How does a small protein hold on to a patch where oily side chains sit right beside charged and polar ones? This site on a DUF2267 domain-containing protein from Gammaproteobacteria posed that problem. Its mostly helical surface mixes phenylalanine, valine and leucine, which tend to hide from water, with groups that need either water or a polar partner.

Target sequence: MQTEEFINRVEQAGISDRTVATNVSFATIEALCLHLPQEEIRQMTSQLPSELSQAALKGGQQQTGEADSKVELEDFYTEVATRADMSADDVREPVRVVINTFKKAVTTGEFVDVTFELPADINTLLAS

The starting design, a 63-residue minibinder: MSAKEKFLAVAKELGVPPEDRADVLIGVEQFLAAGPKGLTIDALKTKEDWKEAVRAYLEAAAQ

Predicted structure:
């Protein structure tokens, strides 16, 4: 699917402001890729629209080391909020909507792979 | 065999449809964490460990 279609689905799923839907979509994908192995990021980019694939690669480039396994869900919200230029409280629901849209945009096998590689605290966002 | 490969083999053997496997994995993680030992999936070393964990979660989820 195209990036515009992804954003349309995010809006329809509960983010009525298209600027917010766009910014949180890009910020969420970028922030996820702070916490994924480079091999997983590459596999994921083959299934994402091109602009969101660029966000995934950008997140992967921001990785600074191996101490990342202790990330809590609240830290993840802060990472998204910073990248979306929003408060952490304001991104909680939009992030959930984006994650559900992402789940539907990739293959089931890819989504299982992402689930395996993410820190356990962040995985609560991936639950149905 | 990696932890992912062990989980996927077990999920297939226990009849978990592909579309449910991510939710089952997350459910197993939460089920282990909520248990008396507060475990993570790192505690699951063998395919048999995974099978026991997935089966226990599925039985609990079915009530």
């Amino acid at each position: 699917m195209q990036t515009e279609e992804f954003i349309n689905r995010v809006e329809q799923a509960g983010i009525s402001d298209r600027t917010v839907a766009t910014n949180v979509s890009f910020a969420t994908i970028e922030a996820l890729c702070l916490h994924l192995p480079q091999e997983e990021i590459r596999q994921m980019t083959s299934q994402l629209p091109s602009e969101l694939s660029q966000a995934a690669l950008k997140g992967g480039q921001q990785q600074t080391g191996e101490a990342d396994s202790k990330v809590e869900l609240e830290d993840f919200y802060t990472e998204v909020a910073t990248r979306a230029d929003m408060s952490a409280d304001d991104v909680r629901e939009p992030v959930r909507v984006v994650i559900n849209t992402f789940k539907k945009a990739v293959t089931t096998g890819e989504f299982v792979d992402v689930t395996f590689e993410l820190p356990a605290d962040i995985n609560t966002l991936l639950a149905s | 065999m990696s932890a992912k490969e062990k989980f996927l083999a077990v999920a297939k053997e226990l009849g978990v449809p592909p579309e449910d496997r991510a939710d089952v994995l997350i459910g197993v993680e939460q089920f282990l964490a909520a248990g008396p030992k507060g475990l993570t999936i790192d505690a699951l070393k063998t395919k048999e460990d995974w099978k026991e964990a997935v089966r226990a979660y599925l039985e609990a989820a079915a009530q």

All structures and binding changes described here were predicted by computer, and none was checked by measurement.

In the starting model, the binder's second helix supplied A22, D23, L25, I26 and E29 to the interface. Binder residues K4 and F7 from the first helix, I41 from a loop and W50 from the third helix joined L25 around the target's F116. Each design below added one mutation to the current lead, meaning the best binder so far, which at first was the starting design.

A22L was predicted to make the binder hold the target less well. The alanine, on the second helix, had rested its methyl group against the target's F111 and V112, whereas the leucine design could not be placed reliably. A larger side chain may have kept the two helices from approaching closely.

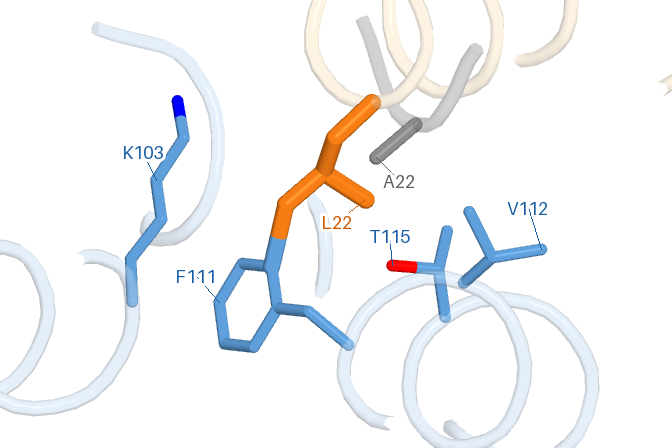
A22L beside target residues F111, V112 and T115, with the old side chain in gray, the new one in orange and the target's residues in blue. The close-ups each come from a single predicted structure, whose polar contacts are dashed; the discussion ignores those that don't recur across predictions.

E19R was computed to be unfavorable for binding. This second-helix glutamate had only grazed the target's T108, and the arginine version gave no dependable model of the complex. Reversing a charge can matter at a distance, but so faint a contact did not explain the loss.

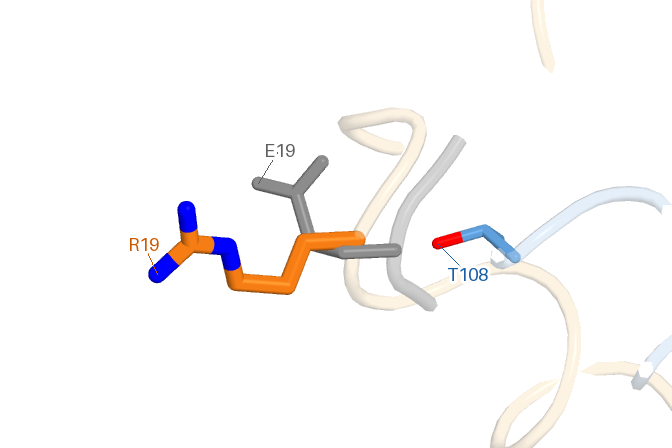
E19R near the target's T108.

I26T likely disfavored complex formation. From the second helix, isoleucine had nestled among the target's T115, N123, L126 and A127; with threonine, the binding geometry became uncertain. Threonine keeps the branch near the backbone but is smaller and more polar, so it probably filled this space less well.

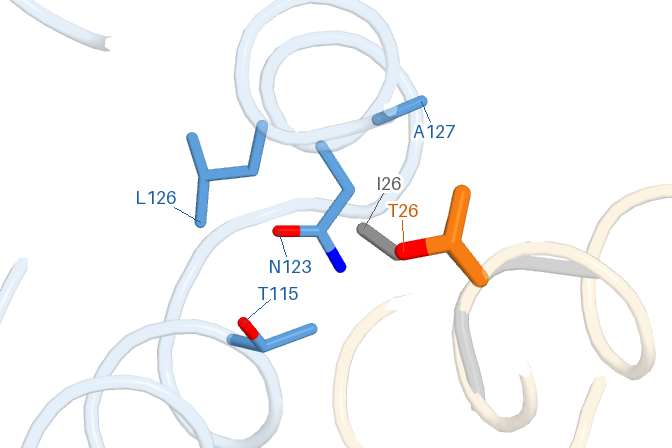
I26T, laid onto the earlier design's pose, among target residues T115, N123, L126 and A127.

With Q30E, the complex was likely looser than with the current lead. The glutamine, farther along the second helix, had just brushed the target's T124, and no clear binding mode emerged for glutamate. The two side chains have nearly the same shape, which points to the added negative charge, though the contacts offered no specific cause.

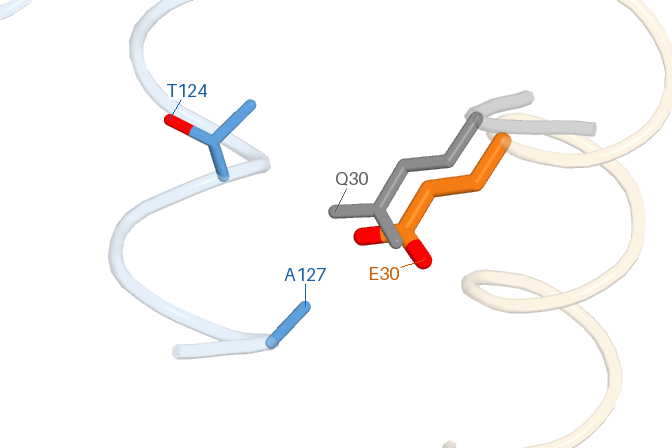
Q30E near the target's T124 and A127.

For I26L, the prediction was weakened binding. The original isoleucine's fit against target residues T115, N123, L126 and A127 gave way to an unresolved complex. Leucine is just as large and similarly oily but branches one carbon farther out, suggesting that shape mattered here as well as hydrophobicity.

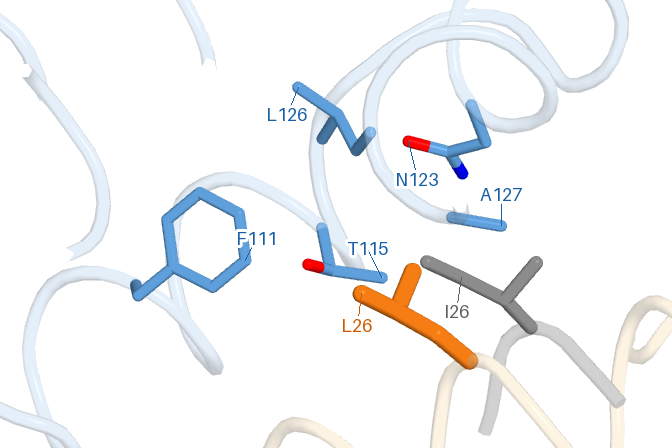
I26L with the target's F111, T115, N123, L126 and A127.

K4L made for a poorer binder in the calculations. On the first helix, lysine had lain against the target's D113 and F116 and formed a salt bridge with the aspartate. The leucine design had no trustworthy placement. Lysine's slender chain and charged tip plausibly suited this pairing of ring and acid in a way that a shorter, neutral branch could not.

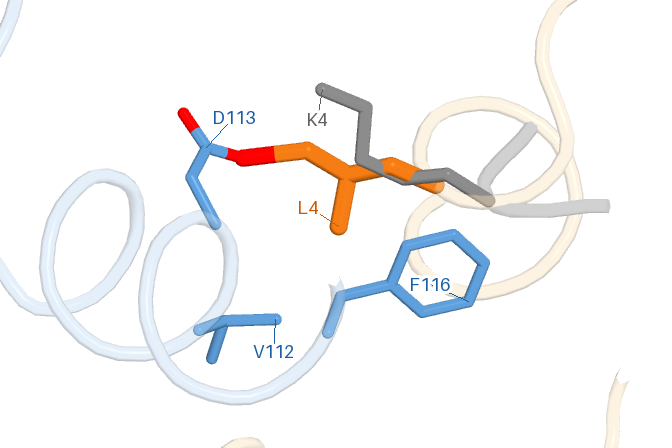
K4L beside the target's V112, D113 and F116.

I41Y came out as unfavorable in the modelling. The loop isoleucine had helped surround the target's F116, and with tyrosine the binder's position was in doubt. Aromatic rings can pair well, but other binder residues already lined this spot, and there may have been little room for another ring.

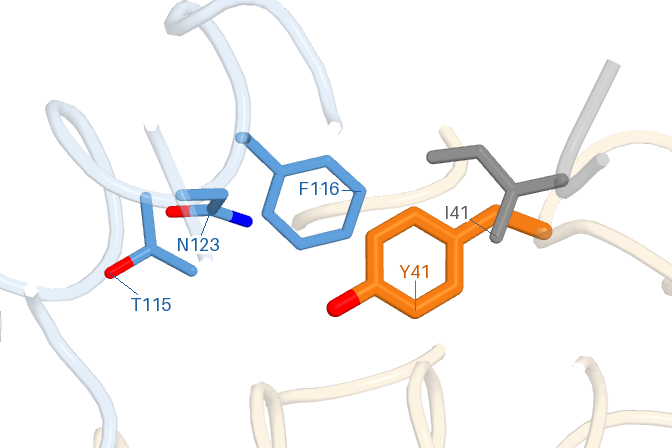
I41Y with target residues T115, F116 and N123.

L25F likely worked against formation of the complex. This second-helix leucine had leaned on the target's T115 and F116, while the phenylalanine design found no convincing arrangement. A broad, rigid ring was perhaps harder to accommodate against those residues than an aliphatic chain.

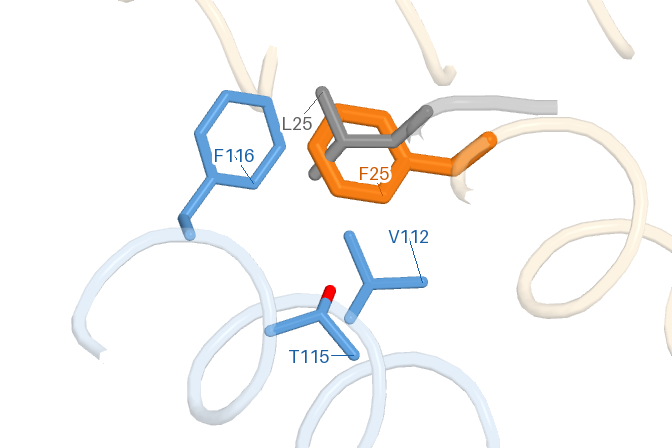
L25F beside the target's V112, T115 and F116.

The binder bearing D23L was expected to form a looser complex than the current lead. On the second helix, aspartate had made a salt bridge with the target's K103 and hydrogen-bonded to both the side chain and backbone of its S128. Leucine's side chain can do none of this, a plausible reason why the design lacked a well-defined bound structure.

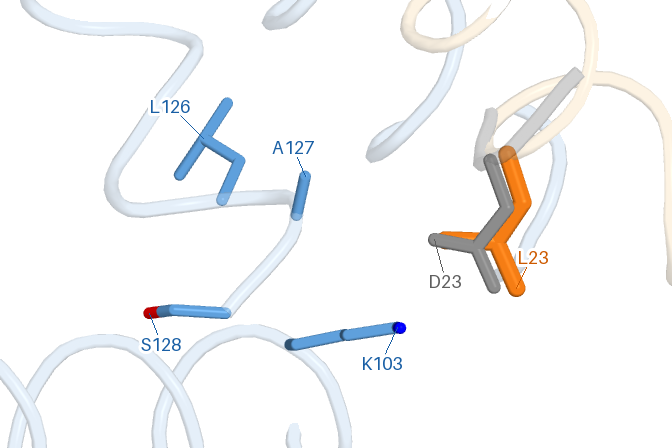
D23L among target residues K103, L126, A127 and S128.

P18G weakened predicted binding. The proline, near the start of the second helix, had made only glancing contact with the target's T108, and the glycine design could not be positioned with confidence. Exchanging the most constrained backbone for the most flexible might have loosened the helix, although the contacts did not show this.

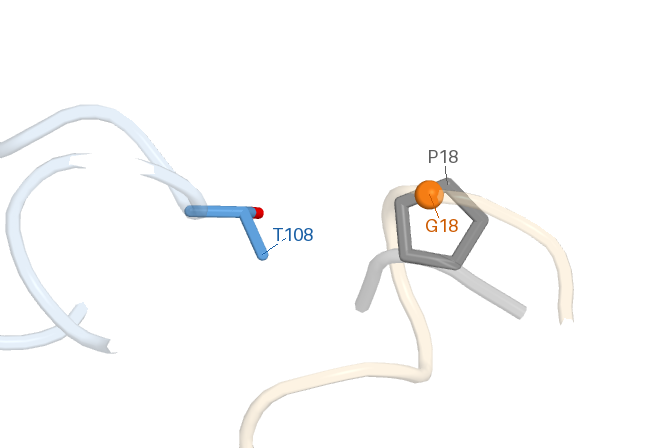
P18G near the target's T108.

A22R was predicted to make binding worse. Alanine's close fit against the target's F111 and V112 was replaced by an uncertain interface. Since an oily and a charged replacement had both fared worse, their shared bulk was the simplest explanation.

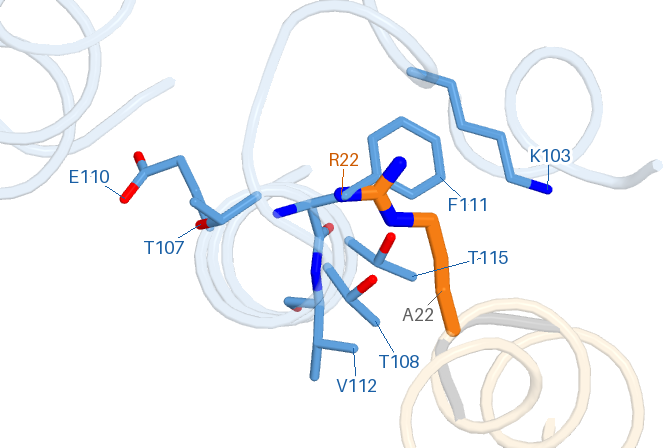
A22R, laid onto the earlier design's pose, with target residues including K103, F111, V112 and T115.

I26D had an unfavorable computed effect on binding. It put a short, charged group where isoleucine had met the target's T115, N123, L126 and A127, and no reliable complex resulted. Stripping water from a carboxylate is costly, and aspartate, like threonine and leucine, presumably could not reproduce isoleucine's fit.

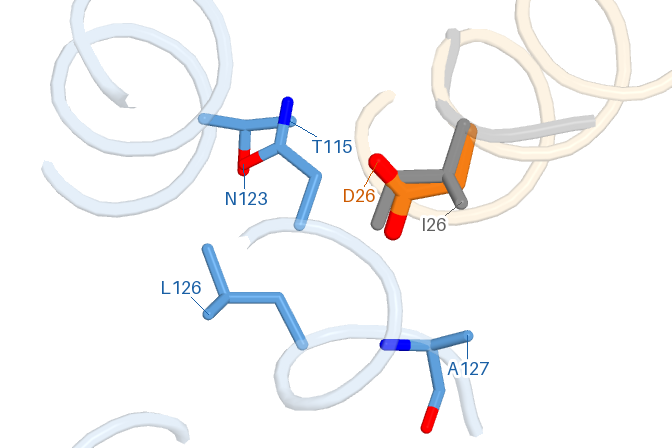
I26D, laid onto the earlier design's pose, among the target's T115, N123, L126 and A127.

K4R likely made the complex less favorable. Arginine kept the positive charge that lysine had offered the target's D113, yet the model did not settle on a binding mode. Charge alone was apparently insufficient, and arginine's wide, flat tip may have sat awkwardly beside the target's D113 and F116.

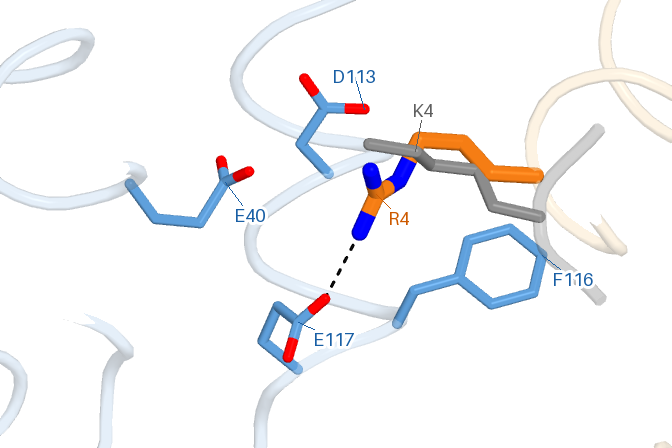
K4R with target residues E40, D113, F116 and E117.

The K4Y complex was likely looser than that of the current lead. Tyrosine could in principle lie against the target's F116, as lysine had, but could not replace the salt bridge to its D113. The bound arrangement remained unclear, and a ring seemed a poor substitute for a narrow, charged chain.

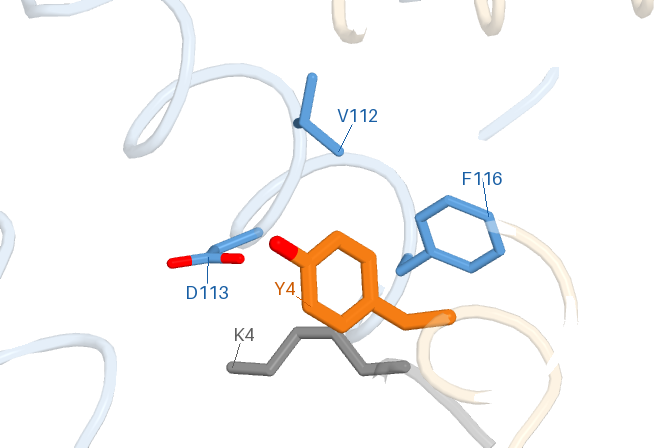
K4Y beside the target's V112, D113 and F116.

For K12R, the prediction was improved binding. Neither lysine nor arginine at this first-helix position kept up any contact with the target, so the interface did not explain the gain. An effect on the binder's own fold was one possibility. This design became the current lead, and K12R was carried forward.

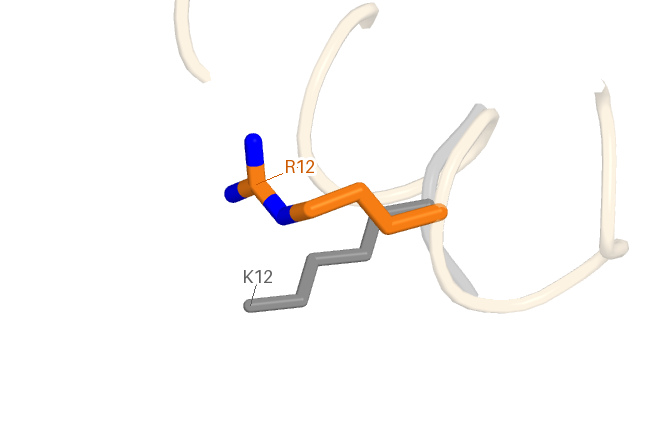
K12R on the binder, with no target residue close enough to be drawn.

K4R, now added on top of K12R, was predicted to make the binder far worse than the current lead. Once again, lysine's packing on the target's F116 and salt bridge with its D113 gave way to a poorly defined complex. A loss in both backgrounds supported the idea that this position depended on lysine's shape as well as its charge.

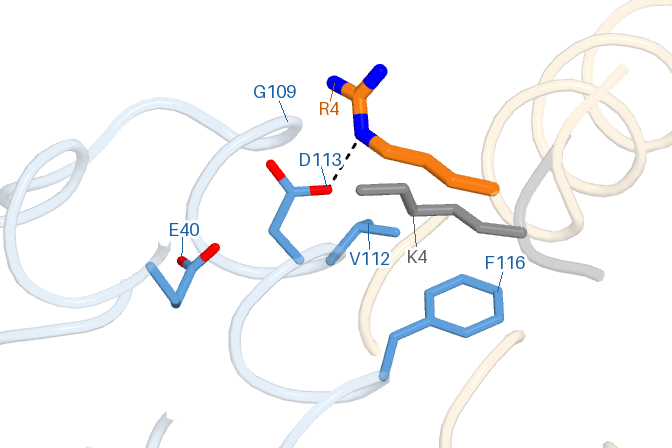
K4R with target residues E40, G109, V112, D113 and F116.

L25K likely favored complex formation, and by a large margin. Like leucine, the lysine lay against the target's T115 and F116, but it also donated a hydrogen bond to the backbone of that threonine. Farther along the second helix, the binder's E29 gained contact with the target's A120. Lysine's flexible carbon chain probably preserved the packing while its amine reached a backbone carbonyl, a bond that neither leucine's nor phenylalanine's side chain can make. The mutation was kept.

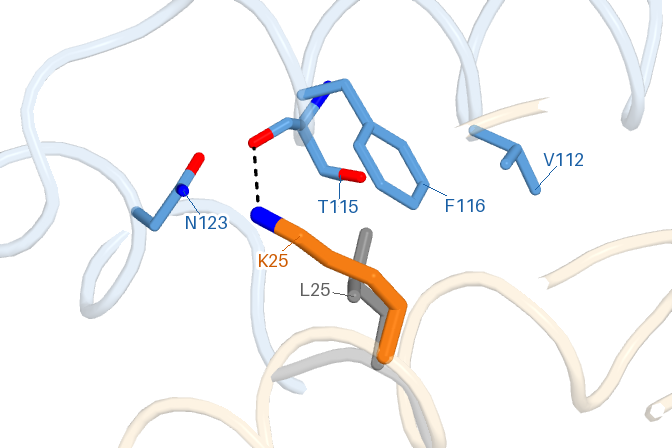
L25K beside target residues V112, T115, F116 and N123.

The best design of the series was therefore K12R+L25K, which ranked far above the start in predicted binding and had a confidently modelled interface.

Its sequence: MSAKEKFLAVARELGVPPEDRADVKIGVEQFLAAGPKGLTIDALKTKEDWKEAVRAYLEAAAQ

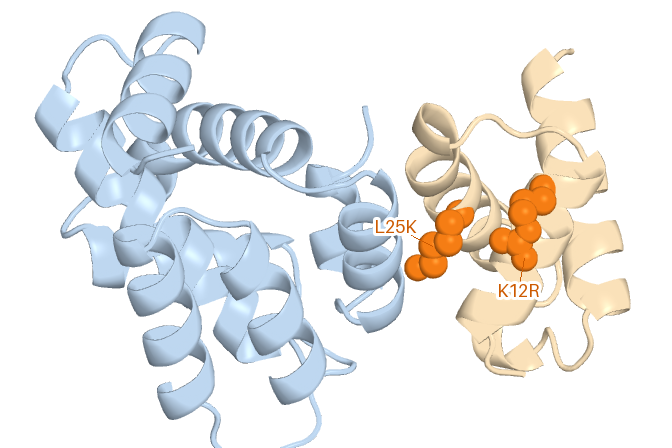
The whole final complex, with the target in pale blue, the binder in pale orange and the K12R+L25K side chains as orange spheres.

For this target, the predictions favored a binder that surrounded the target's F116 with hydrocarbon and paired nearby polar groups with suitable partners. In the final model, binder residues A3, K4, F7, K25, I41 and W50 all touched that ring. Lysine was the preferred residue among those tried at binder positions 4 and 25, where its chain could pack while its tip reached the target's D113 or T115 backbone, respectively. Away from the interface, arginine was favored at binder position 12, for reasons the contacts left open.

Along the binder's second helix, the predictions favored a small alanine at 22, isoleucine's particular shape at 26 and a hydrogen-bonding aspartate at 23. That aspartate still bonded to the target's S128 in the final model, although its initial salt bridge to the target's K103 no longer appeared. The binder's E29 hydrogen-bonded to the target's N123 but, like binder residues A3, F7 and W50, was never varied.

The changes to avoid in the binder, as modelled, were extra bulk at 22, aromatic rings at 4, 25 or 41, an oily residue at 23 and small polar ones at 26. At the rim, P18G, E19R and Q30E were also disfavored. Even K4R and I26L lowered predicted binding, suggesting that this site called for the shape of a side chain as much as its chemical class.